Target, a DUF7007 domain-containing protein from Alphaproteobacteria: MICHSTAGHGGFHLSPERNGKVHAGIRAADGFYEEDECWAIVAFTFPRLFTSFERRCAERTMKDGFPDALEAITGNVLQPGESWKKDERTFLAEHADRWIVVSAITCDHEKEFVEVIATRGAKRGPGTEERRFLVPSAEYEVGRFGFVIDPDRHDAYDGPSSFAGWQGRRAS

Starting design, an 80-residue minibinder: QRPKKFVEFPYLDRARVRIVFDPPESPRVRVEAMLRDTVYRLDAEIDLERARITGVRPPGDSRPSRRILRLVQSVFRRLL

The site centred on an exposed target strand, V101 to T106, with which the binder's first strand paired. Beside it lay a target loop running from Y140 to G146. Elsewhere, a binder loop reached target W84, and the binder's helix faced an acidic stretch of the target, E34 to E37. All structures and effects on binding described here were computed, and none was measured.

The first mutant changed F to W at position 6, a swap that did not alter predicted binding to the target. Binder F6, in the first strand, lay against target A104, V114 and Y140 and paired its backbone with target T106. Tryptophan kept all of this and also leaned on T106, while a distant salt bridge from binder D37 to target R144 disappeared. The surface apparently had room for the larger ring without rewarding it. The starting design was kept.

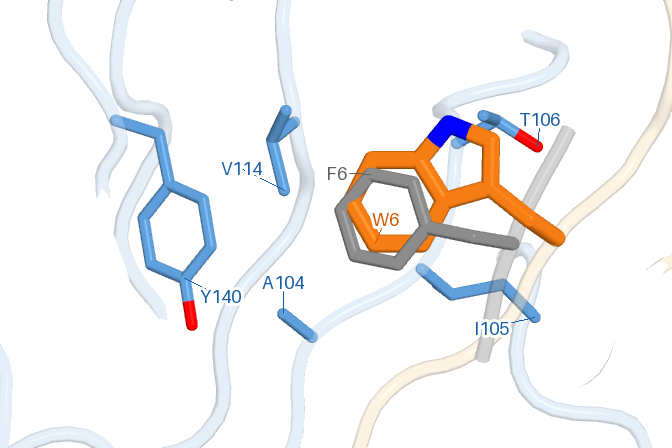
F to W at position 6 beside target A104, T106, V114 and Y140, with the old side chain gray, the new one orange and target residues blue. In every panel, a dashed line is a polar contact in that particular model; a bond that most other predictions lack is treated as absent in the text.

E to K at position 8 was judged severely detrimental to predicted binding. Binder E8, further along the first strand, had paired its backbone with target A104, hydrogen-bonded to target Y140 and rested against target V142. The mutant could not be placed reliably on the target and was dropped. Lysine cannot accept a hydrogen bond from a tyrosine hydroxyl as glutamate can, which may have mattered.

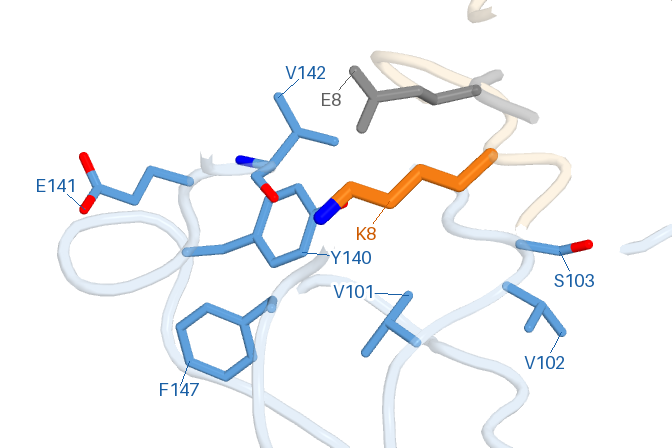
E to K at position 8, laid onto the earlier design's pose, near target S103, Y140, E141 and V142.

Introduced together, E to M at position 8 and R to K at position 67 were a large setback for modelled binding. Methionine offered no carboxylate for target Y140. Binder R67, in the helix, had formed salt bridges with target E34 and E37, and lysine at least preserved its charge. Position 8 was therefore the likelier cause, but neither mutation was tried alone and no trustworthy complex emerged. Both were discarded.

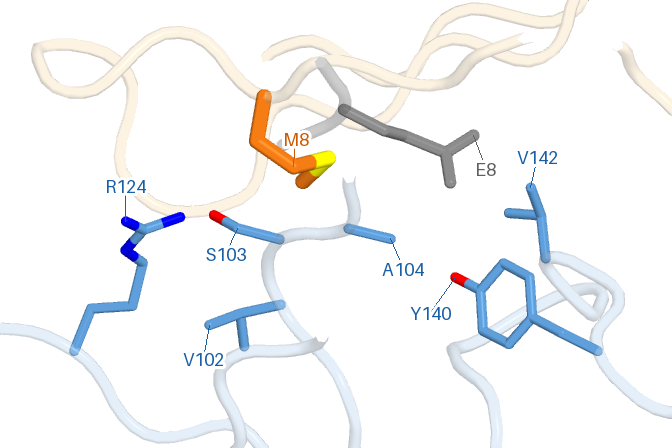
E to M at position 8, with target A104, R124, Y140 and V142.

With D to E at position 37 and S to N at position 65, predicted affinity was similar to that of the best design so far. Binder D37, in a loop, had bridged to target R60 and R144 and touched target W84, whereas the longer glutamate found no stable partner. In the helix, binder S65 had contacted target E35 and hydrogen-bonded to target D36, both of which asparagine only grazed. These polar contacts seemed dispensable, but the mutant offered no gain and was not kept.

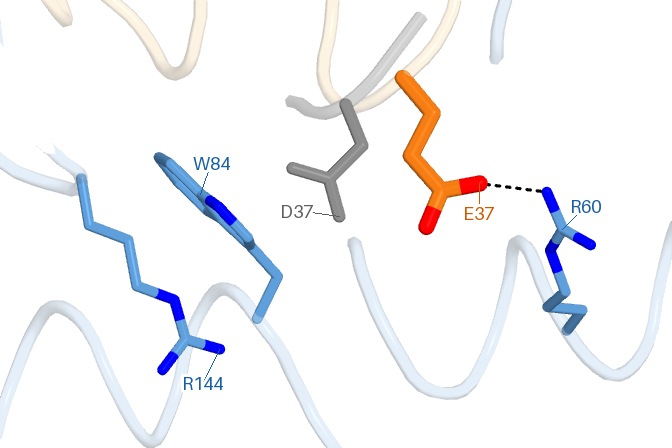
D to E at position 37, with target R60, W84 and R144.

The next mutant combined E to K at position 8, S to A at position 65 and L to Y at position 80, and its computed affinity fell sharply. Alanine removed the hydroxyl facing target D36, and tyrosine replaced a terminal leucine that had only brushed target A164. No dependable placement was found. Lysine at position 8 had already been that damaging alone, so little could be learned about the other two, and all were dropped.

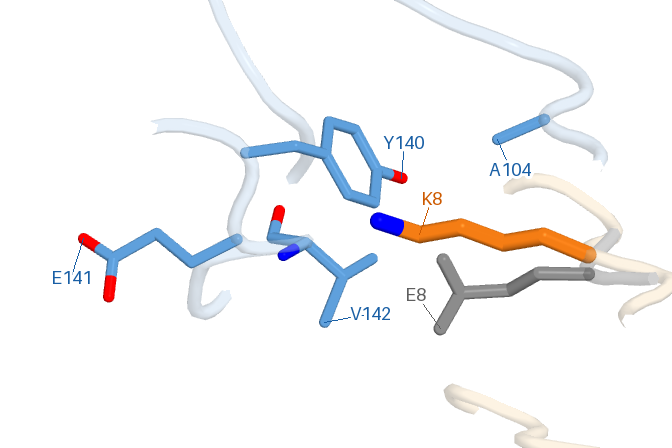
E to K at position 8, overlaid on the earlier design's pose, beside target A104, Y140, E141 and V142.

Swapped into the best design so far, L to A at position 12 and R to P at position 16 greatly impaired predicted binding. Binder L12 had made glancing contact with target R124, and binder R16, in the second strand, had lain against target V142. Proline lacks a backbone amide hydrogen and may have disrupted that strand, although the mutations were not separated and the mutant's position on the target was uncertain. Neither was retained.

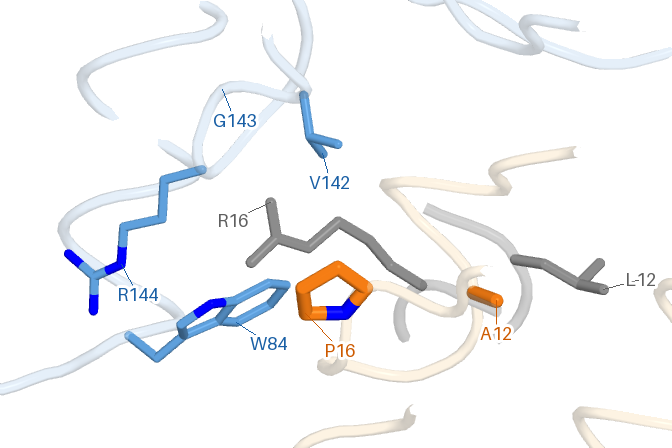
R to P at position 16 and L to A at position 12, with target W84, V142, G143 and R144.

For E to I at position 8 with Y to F at position 40, the computed verdict was strongly detrimental. Binder Y40, in the fourth strand, had scarcely reached target D36, so its hydroxyl looked less important than the glutamate's bond to target Y140. The mutant gave no reliable complex in which to check this, and it was set aside.

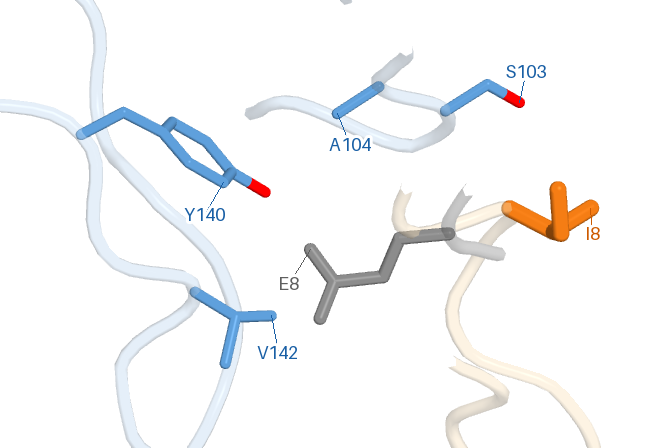
E to I at position 8, laid onto the earlier design's pose, near target S103, A104, Y140 and V142.

Introduced alone, E to I at position 8 was also a large setback for predicted binding, again leaving the binder without a credible placement. The mutation at position 40 was thus not needed to explain the previous loss. Isoleucine generally suits strands, yet like lysine and methionine it could not reproduce glutamate's hydrogen bond to target Y140. That shared deficiency was a plausible explanation, and binder E8 stayed.

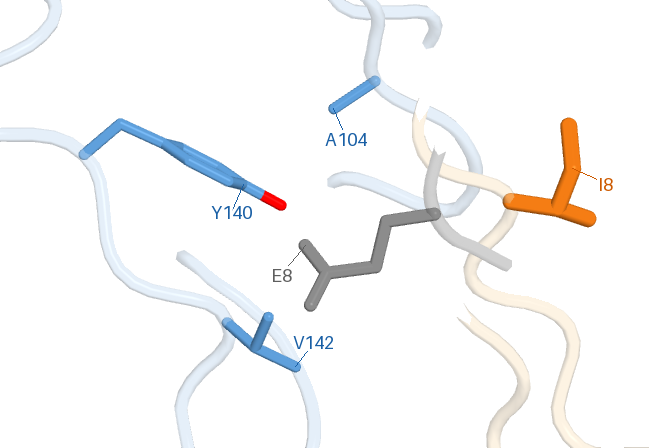
E to I at position 8, with target A104, Y140 and V142.

With Y to F at position 11, predicted affinity was higher than that of the best design so far. Binder Y11, in the first strand, had rested on target F145 and G146 and hydrogen-bonded to their backbone. Phenylalanine gave this up and merely skimmed target R124. The binder shifted, bringing its E8 against target A104 and Y140, while its P10 left target V102 and its D37 lost the salt bridge to target R60. The new ring's own contacts did not explain the gain, which may have come from reseating the strand. The mutation was carried forward.

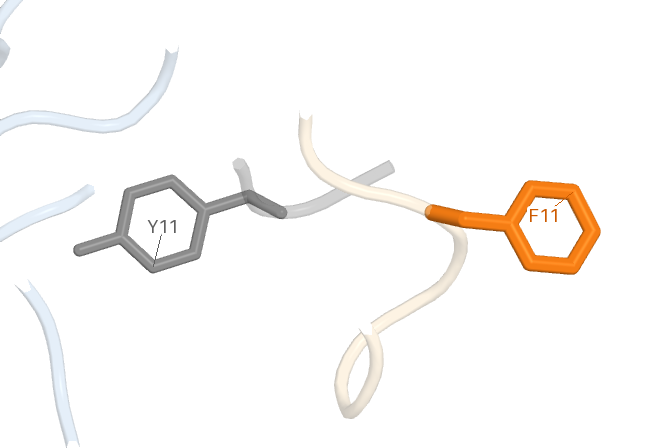
Y to F at position 11, with the old binder laid onto the new pose and no target residue close enough to draw.

Computed affinity increased for a mutant carrying P to N at position 10, R to H at position 16 and S to R at position 65. Binder P10 had leaned on target R124. In the shifted complex, N10 hydrogen-bonded to that residue through its backbone and also paired with the backbone of target V102, while binder F9 settled against target V102 and S103. Binder R16 had bonded to the backbone of target V101 and V102, whereas H16 lay against target V142. Binder R65 lost serine's contacts with target E35 and D36. Freeing a backbone amide at position 10 plausibly extended the strand pairing, but no mutation was isolated. All three were kept.

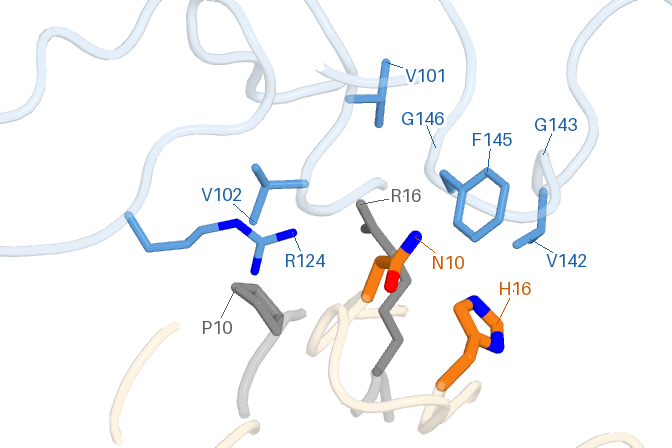
P to N at position 10 and R to H at position 16, near target V101, V102, R124 and V142.

Swapping K to P at position 4 and L to G at position 12 left modelled binding essentially unchanged. Proline lost the backbone hydrogen bond from binder K4 to target T106, and glycine gave up most of leucine's contact with target R124. As the binder moved, its N10 gained a hydrogen bond to target R124 and its F21 reached target W166, perhaps in compensation. Neither mutation was adopted.

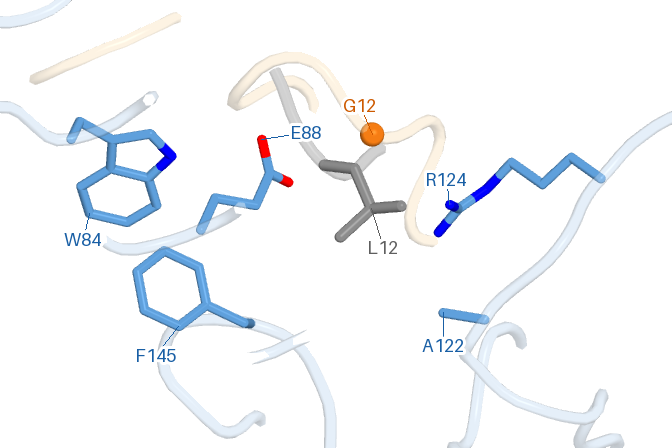
L to G at position 12, with target W84, E88, A122, R124 and F145.

K to R at position 5 together with P to L at position 64 was judged beneficial for predicted binding. Binder K5 had formed a salt bridge with target D108, whereas arginine lay along target T106. In the helix, binder P64 had lacked a consistent partner, and leucine reached target S5. Binder R36 also regained a salt bridge with target E37 and contact with target D64 and W84. Added packing or a more regular helix could have helped, though the credit could not be divided. This became the best design so far.

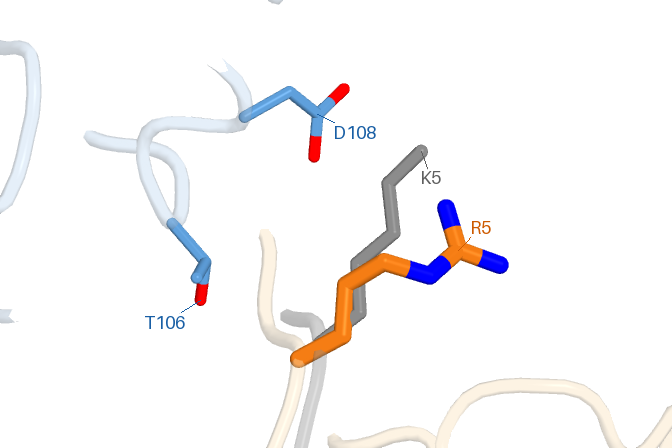
K to R at position 5, with target T106 and D108.

Introduced into that binder, R to G at position 14 and M to R at position 34 were an improvement for predicted binding. Binder R14, in a loop, had held no lasting contact, and glycine only brushed target W84 and E88. In the third strand, binder M34 had hardly reached target V142, but arginine hydrogen-bonded to the backbone of target G143 and R144 and lay against R144. Arginine's long reach and hydrogen-bond donors suit exposed loop carbonyls, a reasonable explanation, although the glycine may have contributed too. Both were carried forward.

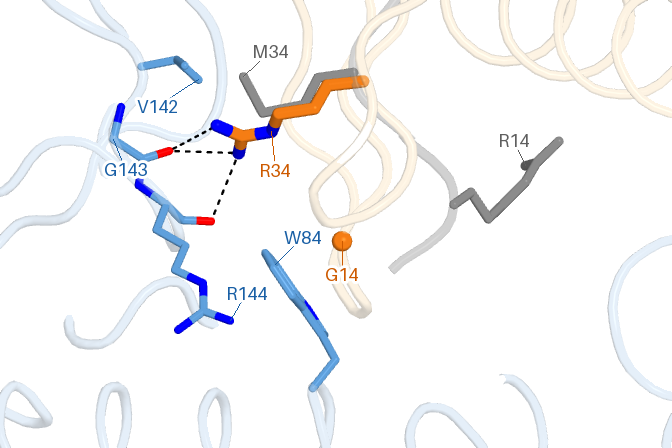
M to R at position 34 and R to G at position 14, with target W84, V142, G143 and R144.

With F to N at position 9 and R to M at position 36, expected affinity was close to that of the best design so far. Binder position 9 exchanged packing against target S103 for a hydrogen bond to it. Methionine lost the salt bridge from binder R36 to target E37 but still lay against target D64 and W84, suggesting that a long side chain there did much of the job without a charge. The binder shifted, and the mutant was not taken further.

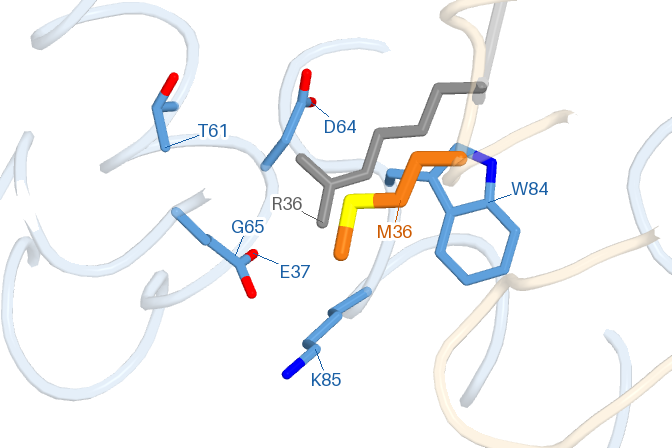
R to M at position 36, near target E37, D64, W84 and K85.

Predicted affinity was maintained after L to V at position 48. Binder L48, in a loop, had nestled against target W166, R169 and R170, and the shorter valine kept no regular contact. Elsewhere, binder E8 gained contact with target V142 while binder V7 lost target W166. Either the leucine contributed little or small rearrangements offset its loss. Leucine was retained.

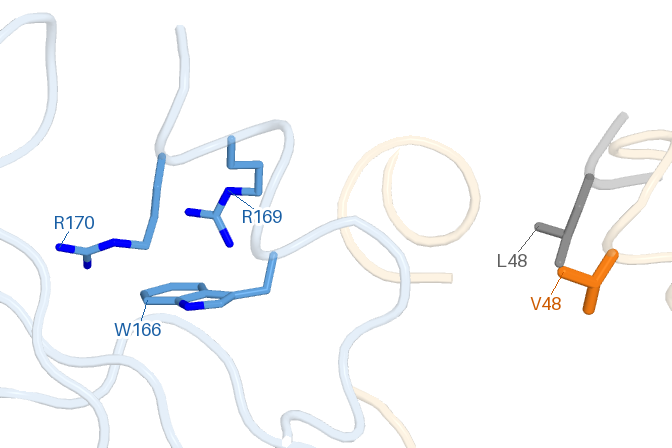
L to V at position 48, with target W166, R169 and R170.

Swapped into the best design so far, L to F at position 79 made no real difference to computed binding. Binder L79, at the end of the helix, had touched target F163 and W166 and made backbone hydrogen bonds to target W166 and Q167. In a shifted complex, phenylalanine sat against target S103 and F163 and paired its backbone with target A164, while binder V7 and F21 left target W166. This looked like an even trade, and it was not adopted.

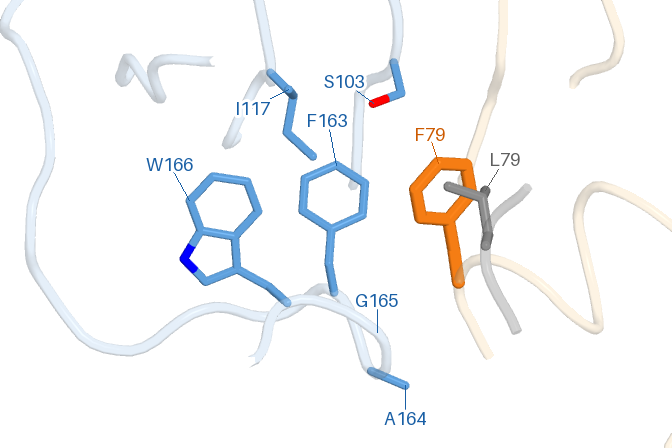
L to F at position 79, near target S103, F163, A164 and W166.

D to S at position 61 with R to S at position 63 was judged inconsequential for predicted binding. Binder position 61, in a loop, engaged the target consistently in neither form. Binder R63, in the helix, had rested on target E35 and W39, and serine kept only E35. The reach to W39 therefore seemed nonessential. The best design so far stood.

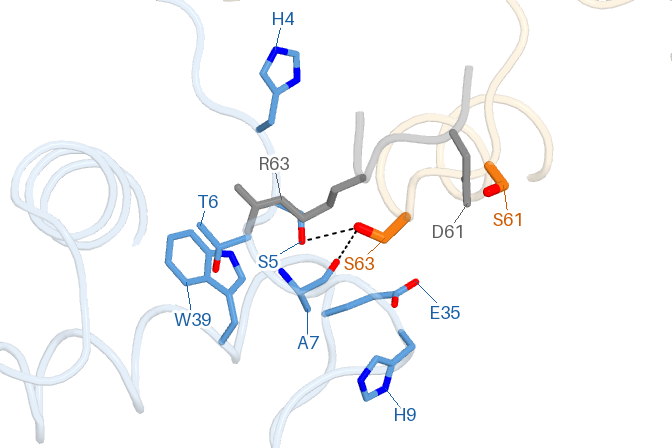
R to S at position 63 and D to S at position 61, near target H4, S5, H9, E35 and W39.

Introduced on its own, D to E at position 13 was a neutral change for modelled binding. Binder D13, in a loop, had sat near the like charges of target E37 and E88 while hydrogen-bonding to E88 through its backbone. Glutamate kept the bond and avoided the close approach of charges, so that repulsion had probably cost little. The mutation was not kept.

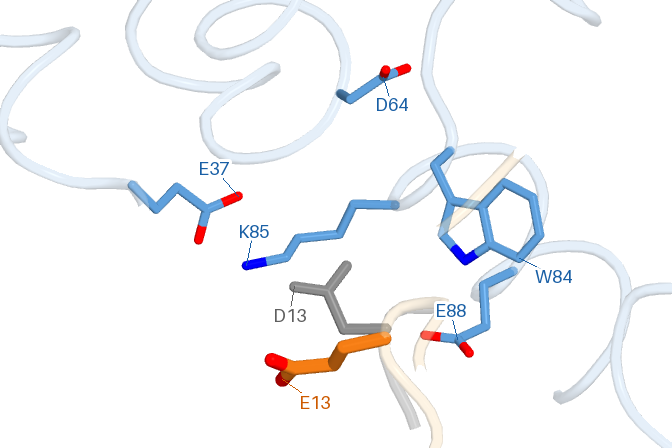
D to E at position 13, with target E37, D64, W84, K85 and E88.

The best design overall was the one completed by the mutations at positions 14 and 34. It differed from the start by R5, N10, F11, G14, H16, R34, L64 and R65, and it was predicted to bind far better, with a confidently modelled interface.

Final design: QRPKRFVEFNFLDGAHVRIVFDPPESPRVRVEARLRDTVYRLDAEIDLERARITGVRPPGDSRLRRRILRLVQSVFRRLL

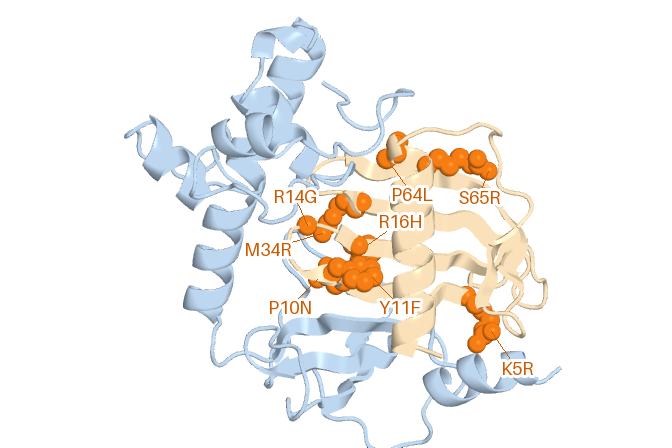
The whole final complex, with the target pale blue, the binder pale orange and side chains that differ from the start as orange spheres.

The predictions favored a binder strand paired along the target's exposed edge, with binder positions 6, 8 and 10 bonded to the backbone of target T106, A104 and V102. Position 6 accepted either aromatic side chain tried against target A104 and V114. Position 8 was the most demanding, calling for glutamate facing target Y140. Phenylalanine was preferred to tyrosine at binder position 11. Gains from combined mutations also pointed, less certainly, to a free backbone amide at position 10, histidine at 16 against target V142, arginine at 34 for the backbone of target G143 and R144, and arginine at 5 with leucine at 64.

Around that core, the favored design set binder R36, R66, R67 and R70 against the target's acidic E35 to E37, and gathered binder V7, F21, L48, F76, L79 and L80 around target W166. Basic side chains appeared to suit the first patch and hydrophobic ones the second, although mutants at positions 36, 48 and 79 suggested some latitude. What the predictions most clearly disfavored was replacing binder E8, and probably also putting proline into the second strand at position 16.